The binder covers a patch of strands and adjoining loops on a phage baseplate upper protein from Burkholderiales, possibly one domain of it.

Target: MAAIKIYRGDTWQRAWIIKDGAGNPVDLTGAAARLHVRDADGVKVMEASTADGRLTLQSAAGRIDLVMPASATAVAPASYRFDIEVTYPSGVRITYEQATLLVMEDMSRD

Starting 88-residue minibinder: NKSFEELKNEYINLNIKYSKPVKPDEKILKESFNNTKDEEELKETAKLWFEFYTMLYLRAAKKTKSKFKKKRYLKLAKKLYELKQEVQ

Predicted structure:
Amino acid sequence: MAAIKIYRGDTWQRAWIIKDGAGNPVDLTGAAARLHVRDADGVKVMEASTADGRLTLQSAAGRIDLVMPASATAVAPASYRFDIEVTYPSGVRITYEQATLLVMEDMSRD
Amino acid sequence: NKSFEELKNEYINLNIKYSKPVKPDEKILKESFNNTKDEEELKETAKLWFEFYTMLYLRAAKKTKSKFKKKRYLKLAKKLYELKQEVQ
């Protein structure tokens, strides 16, 4: 995945399916996940996690569901980088998604 | 007849060329295109980046009080929009 767009101040909803090398969904039972959005200087501007409820897991499906509230997406229109990191019950920690988030301003009228 | 890498570099260079007035982050731009896995994803990424800079220029044109800057920003927005429409 190379880039995603959202509009500034919109609820951002998305899902990812984590797959193993054979293309099978990974079992996320007991896992924790986090998503960080950072600007070009590495400063975190948004975050989501299983702990804060913005990420939820469909563990048998290997699926991670995001709901980033509108208040959290009210950041400057710019290009950002995000990643998704999963920590398994074993303590193994893996980064699965590294992509660009383009935050656009709605140029609707006045 | 362009290779995947040639097309990728063309999109990167066009975005760098036409985004200079709004100070692009070349690192994020290059990473975005380098994360593309096939031509379909590459073209979708290019459309998103051209649209992104189009919107930045429309915003800049709306905010500036300078008639000369407004004309320049609208011209750049138009160019980037045309580039988006030319993908594929």
């Amino acid at each position: 995945m190379a880039a995603i767009k959202i509009y500034r101040g919109d609820t951002w909803q998305r899902a990812w399916i984590i797959k193993d090398g054979a293309g099978n969904p990974v079992d996320l039972t007991g896992a924790a996940a986090r998503l960080h959005v950072r600007d070009a200087d590495g400063v975190k501007v948004m975050e989501a996690s299983t702990a804060d409820g913005r990420l939820t897991l469909q563990s048998a499906a290997g699926r991670i569901d995001l709901v980033m509230p509108a208040s959290a997406t009210a950041v400057a229109p710019a290009s950002y980088r995000f990643d998704i990191e999963v920590t398994y019950p074993s303590g193994v920690r893996i980064t699965y998604e590294q992509a660009t988030l383009l935050v656009m301003e709605d140029m609707s009228r006045d | 007849n362009k290779s995947f890498e040639e097309l990728k570099n063309e999109y990167i260079n066009l975005n760098i060329k036409y985004s200079k007035p709004v100070k692009p982050d070349e690192k994020i731009l290059k990473e975005s295109f380098n994360n593309t896995k096939d031509e379909e994803e590459l073209k979708e990424t290019a459309k998103l980046w051209f649209e992104f800079y189009t919107m930045l220029y429309l915003r800049a044109a709306k905010k500036t009080k300078s008639k000369f800057k407004k004309k320049r920003y609208l011209k750049l927005a138009k160019k980037l929009y045309e580039l988006k429409q030319e993908v594929q």

The binder's second helix lies against target Ala40, Ser79 and Arg81, and its third runs from target Met1 across Leu102 and Met104 to Met107. All structures and outcomes here are computed, not measured. Each step mutates the parent, the best binder design so far.

Step 1 changes Asn35 to Met and Phe52 to Leu. Asn35 touches target Ala2 and hydrogen-bonds to the Gln98 backbone; Phe52 rests on target Ala78, Ser79, Leu102 and Met104. The prediction is a far better binder, which becomes the parent. Met35 touches target Ala2 and Ala99, Leu52 gives up only Leu102, and binder Met55 gains target Pro77 and Glu105. The smaller leucine may let the helix settle, though this step alone cannot assign credit.

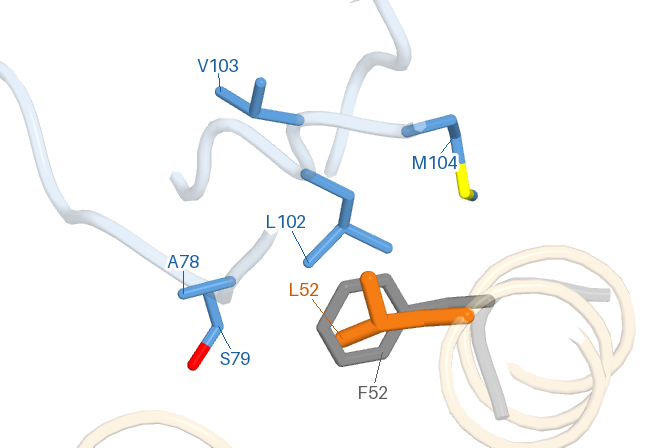
Phe52 to Leu near target Ala78, Ser79 and Met104, with the old side chain gray, the new orange and the target blue. Here and below, any dashes link polar atoms that lie close in one sampled model; the text counts only contacts that most of the models share.

Step 2 changes Ser32 to Ala and Leu52 to Phe. Ser32 hydrogen-bonds to target Thr100, and Leu52 touches target Ala78, Ser79 and Met104. Against the parent, the pair is predicted to leave a far poorer binder, with no reliable placement. The lost hydroxyl, the restored ring or both could be responsible.

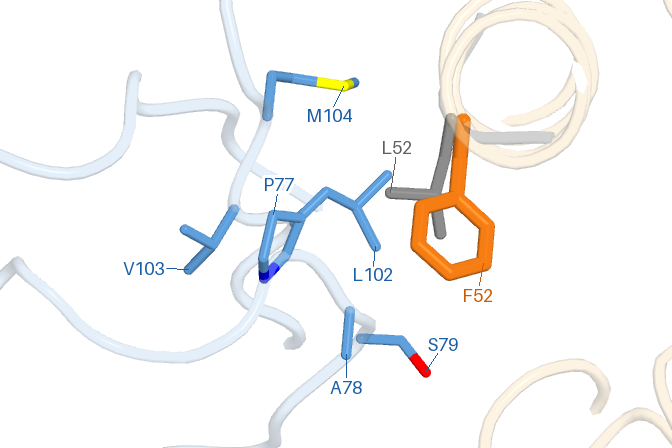
Leu52 to Phe, overlaid on the parent's pose near target Ala78, Leu102 and Met104.

Step 3 pairs Ser32 to Ala, again at target Thr100, with Lys47 to Arg, at a position lacking steady contact. Binding is expected to deteriorate sharply. Losing the serine's hydrogen bond is a plausible cause, though not an isolated one.

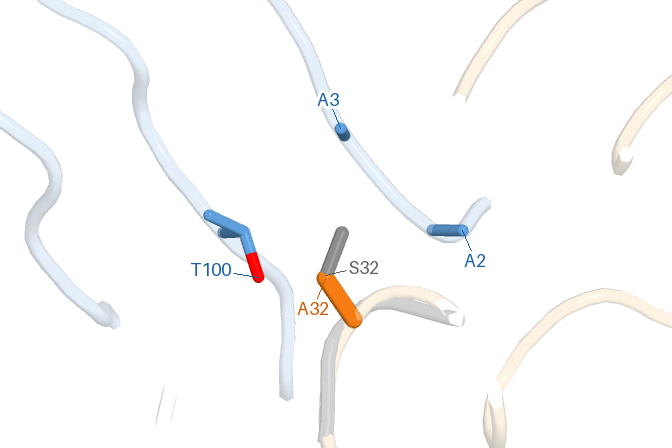
Ser32 to Ala, overlaid near target Ala2, Ala3 and Thr100.

Step 4 returns Met35 to Asn, where methionine touches target Ala2 and Ala99. The computed effect is favorable, and this becomes the parent. Asn35 hydrogen-bonds to the backbones of target Met1 and Gln98, and binder Thr45 to that of Ala3, while binder Glu41 loses its bond to Ala2. Exposed backbone seems to suit a polar partner. Only Phe52 to Leu now separates the parent from the start, so the gain over the start belongs to it.

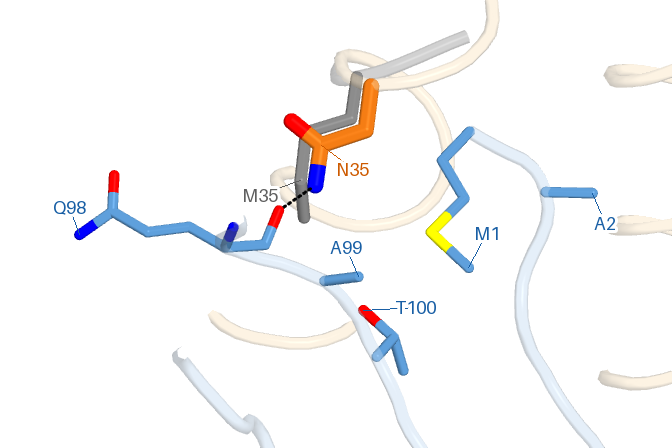
Met35 to Asn beside target Met1, Ala2, Gln98 and Ala99.

Step 5 changes Met55 to His, replacing a side chain spread across target Pro77, Met104, Glu105 and Met107. Modelled engagement is reduced relative to the parent. His55 makes only a hydrogen bond to the target's Glu105 backbone, apparently a poor trade for flexible, nonpolar packing.

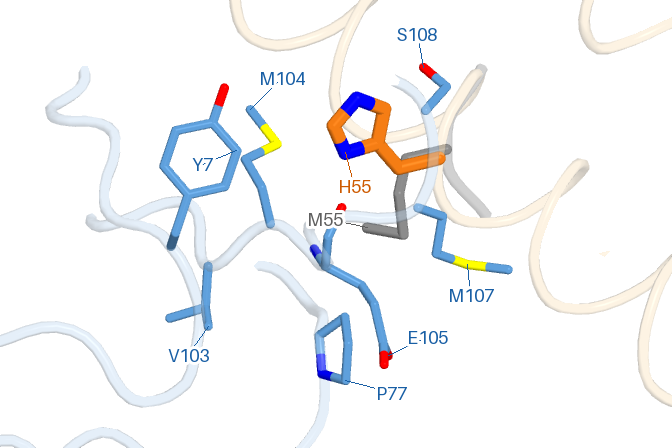
Met55 to His among target Pro77, Met104, Glu105 and Met107.

Step 6 changes Asp25 to Pro, at a loop position touching target Ala40. Predicted affinity trails the parent's by a wide margin, and no dependable complex emerges. Proline may restrict the loop that leads into the second helix.

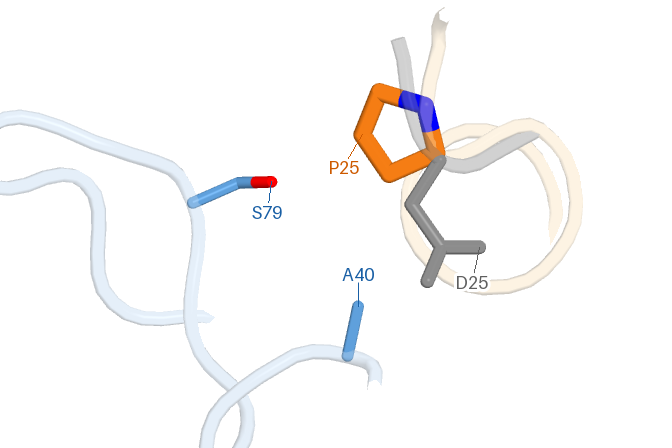
Asp25 to Pro, overlaid near target Ala40 and Ser79.

Step 7 changes Leu56 to Ile, where leucine only grazes target Pro77. The prediction is a worse binder. Ile56 holds no steady contact, and its neighbour Met55 loses target Pro77, Met104 and Glu105. Branching close to the helix backbone may disturb the methionine's seating.

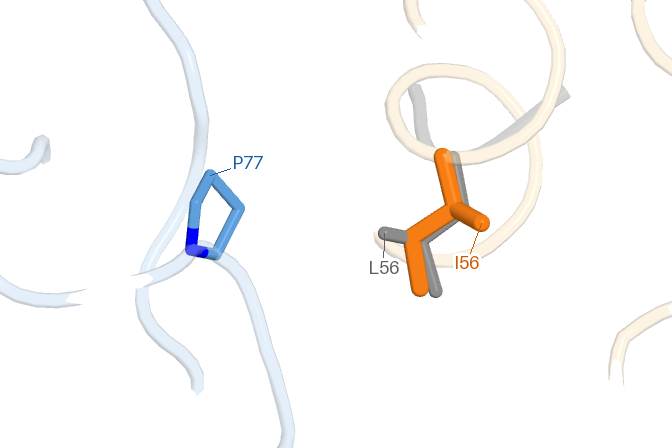
Leu56 to Ile beside target Pro77.

Step 8 combines Asp25 to Phe, at target Ala40, with Leu52 to Phe, at target Ala78, Ser79 and Met104. These are predicted to leave a far poorer binder than the parent, without a settled pose. Undoing the helpful leucine may be enough, so the loop mutation's share is unknown.

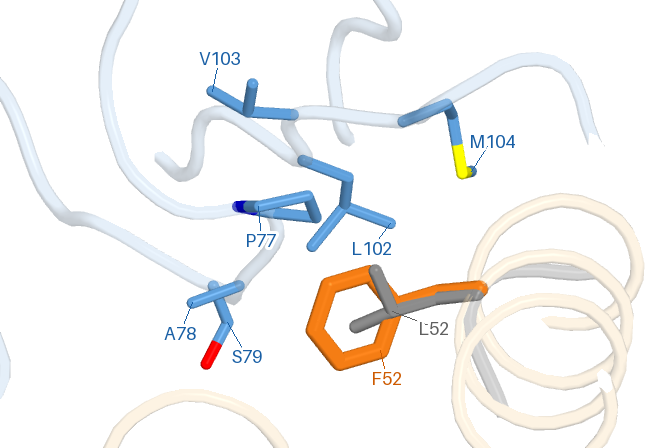
Leu52 to Phe, overlaid near target Ala78, Ser79 and Met104.

Step 9 changes Lys27 to Trp and Leu58 to Val. Lys27 sits near the like charge of target Arg81, and Leu58 leans on target Met107. Modelled binding deteriorates greatly, leaving no trustworthy contacts. Tryptophan's bulk, or valine's shorter reach and weaker helix preference, could outweigh any relief of repulsion.

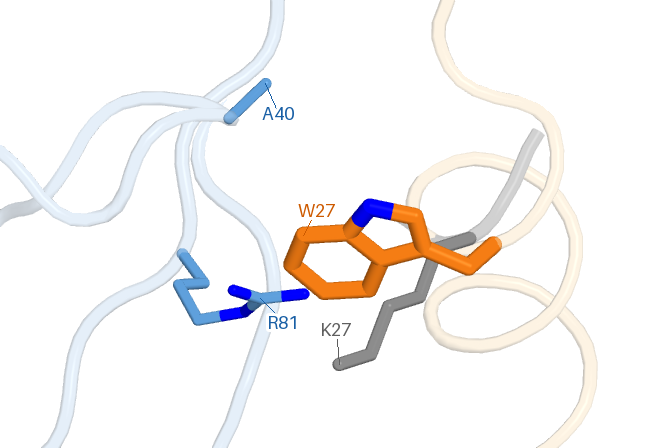
Lys27 to Trp, overlaid near target Ala40 and Arg81.

Step 10 changes Glu41 to Tyr and Glu51 to Gln. Glu41 touches target Met1 and Ala2, hydrogen-bonding to the Met1 backbone; Glu51 forms a salt bridge with target Lys5 and touches Met104. The computed effect is strongly unfavorable, and the pose is uncertain. Neutral glutamine cannot keep the salt bridge, and tyrosine may fit poorly at the target's amino terminus.

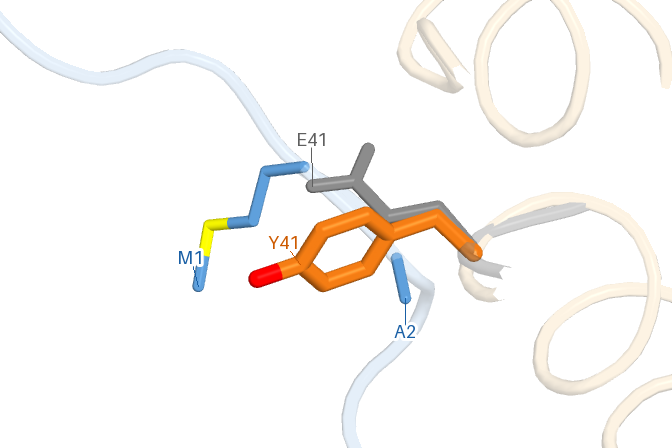
Glu41 to Tyr, overlaid near target Met1 and Ala2.

Step 11 alters the same partners of target Met1 and Lys5, with Glu41 to Asn and Glu51 to Lys. Predicted engagement is greatly reduced. Lysine could repel target Lys5, and asparagine may fall short of Met1, but neither effect is isolated.

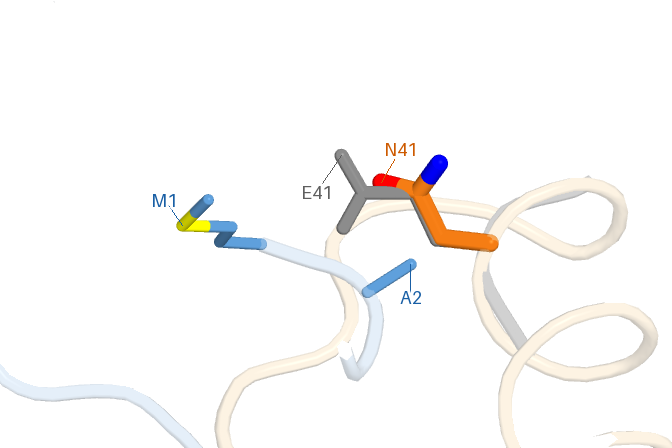
Glu41 to Asn, overlaid near target Met1 and Ala2.

Step 12 changes Met55 to Arg, over target Pro77, Met104, Glu105 and Met107. Expected affinity falls far below the parent's, with no clear docking position. Although target Glu105 is close, a charged group probably sits badly among its nonpolar neighbours.

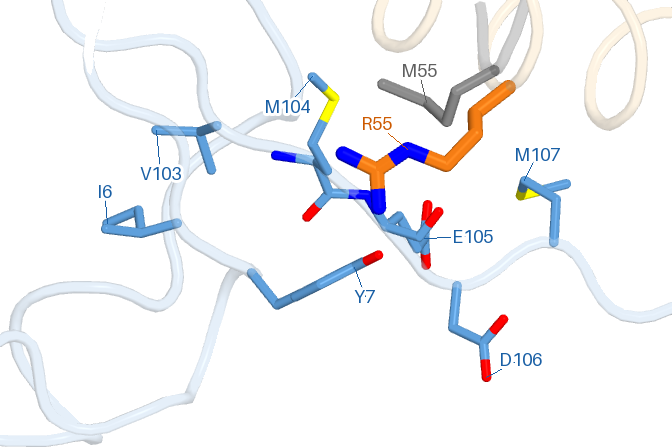
Met55 to Arg, overlaid near target Met104, Glu105 and Met107.

Step 13 joins Leu52 to Phe, over target Ala78, Ser79 and Met104, with Leu56 to Ile, at the edge of target Pro77. The prediction is a far worse binder that cannot be placed reliably. Each residue is disfavored separately, and neither appears to compensate for the other.

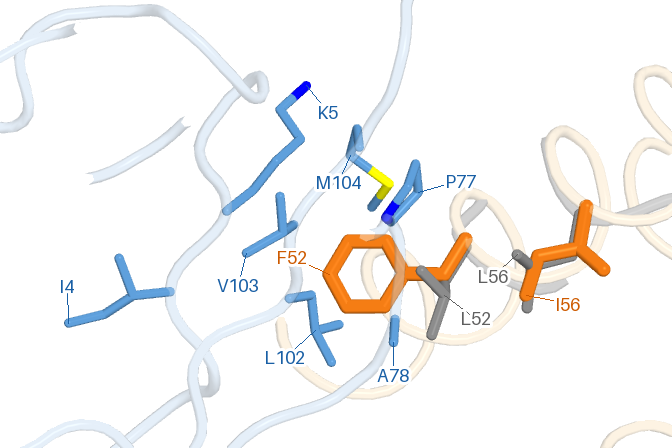
Leu52 to Phe and Leu56 to Ile, overlaid near target Pro77, Ala78, Leu102 and Met104.

Step 14 changes Ile28 to His and Met55 to Asn. Ile28 nestles against target Ala40, Ser79, Tyr80 and Arg81, while Met55 covers the patch around target Met104. The pair is predicted to leave a much poorer binder. New contacts are unresolved, but making both nonpolar anchors polar likely weakens packing along both helices.

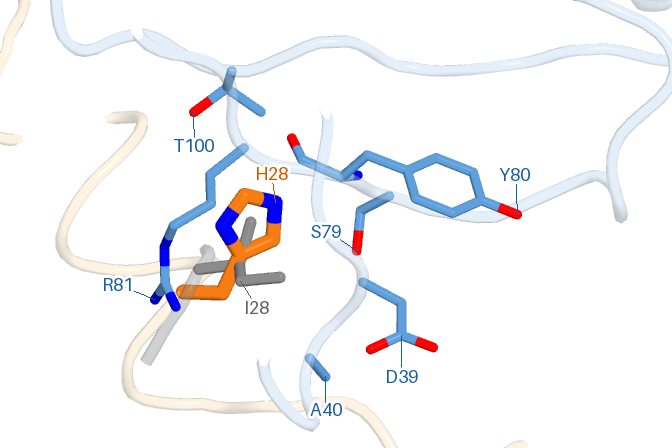
Ile28 to His, overlaid near target Ala40, Ser79, Tyr80 and Arg81.

Step 15 combines Lys27 to Glu, near target Arg81, with Leu52 to Gly, over target Ala78, Ser79 and Met104. Binding is expected to deteriorate severely, and no convincing pose forms. Glycine removes the packing side chain and tends to loosen helices, which may swamp any new attraction to the arginine.

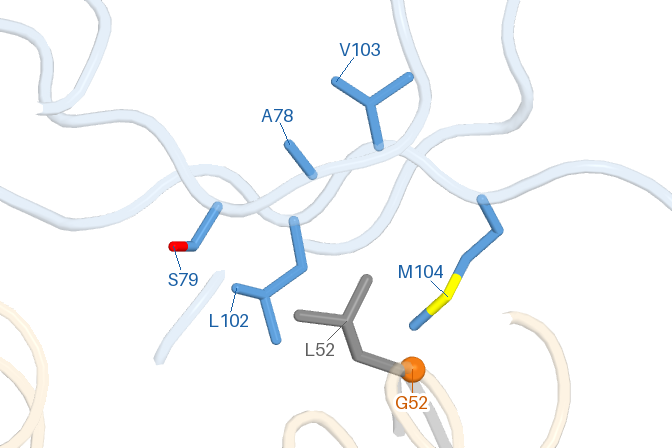
Leu52 to Gly, overlaid near target Ala78, Ser79 and Met104.

Step 16 changes only Leu52 to Met, against the same target Ala78, Ser79 and Met104. The computed effect is strongly unfavorable, with no dependable contacts to explain it. Both residues are hydrophobic and similar in size, so leucine's branched shape probably matters.

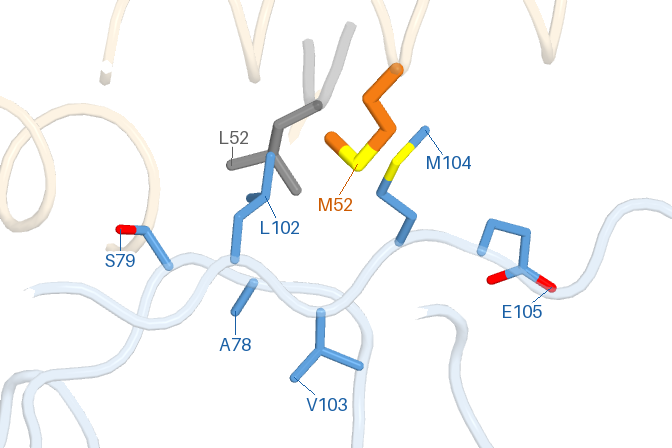
Leu52 to Met beside target Ala78, Ser79, Leu102 and Met104.

Step 17 changes Thr45 to Arg, where threonine hydrogen-bonds to the backbone of target Ala3. Modelled engagement is greatly reduced, and the binder's position becomes uncertain. Arginine likely forfeits that short-range bond and crowds the target's amino terminus.

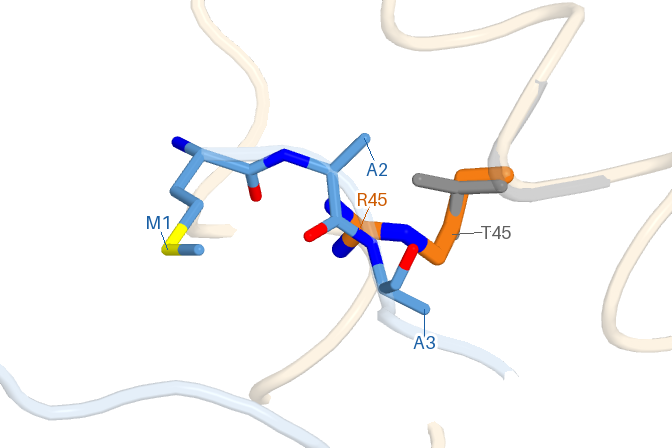
Thr45 to Arg, overlaid near target Met1, Ala2 and Ala3.

The best design is the parent from step 4. It differs from the start only by Phe52 to Leu and is predicted to bind far better, with a confidently modelled interface.

Final binder: NKSFEELKNEYINLNIKYSKPVKPDEKILKESFNNTKDEEELKETAKLWFELYTMLYLRAAKKTKSKFKKKRYLKLAKKLYELKQEVQ

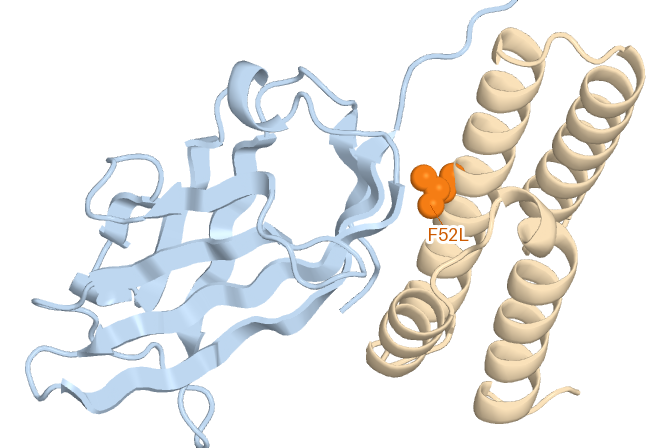
The final complex, with the target pale blue, the binder pale orange and the side chain from Phe52 to Leu as orange spheres.

Against this target, the predictions favor closely fitted nonpolar side chains bordered by polar contacts. The clearest preference is binder Leu52 over target Ala78, Ser79 and Met104, where phenylalanine and methionine both do far worse. Nearby, flexible Met55 suits the target's Pro77 to Met107 patch better than histidine or arginine, and Leu56 seems to support it better than isoleucine. The target's exposed backbone favors small hydrogen-bonding partners, Asn35 over methionine and Thr45 over arginine.

Evidence from paired mutations is less certain, but supports keeping binder Ile28 against target Tyr80, Ser32 by Thr100, Glu41 at Met1, Glu51 opposite Lys5 and Leu58 on Met107. Binder Glu31, salt-bridged to target Arg81, and Trp49, lying on target Ser79 and Leu102, also belong to the interface but are untested. The predictions argue against proline at binder position 25, glycine at 52, loss of the negative charge at 51, and polar groups in place of the nonpolar anchors.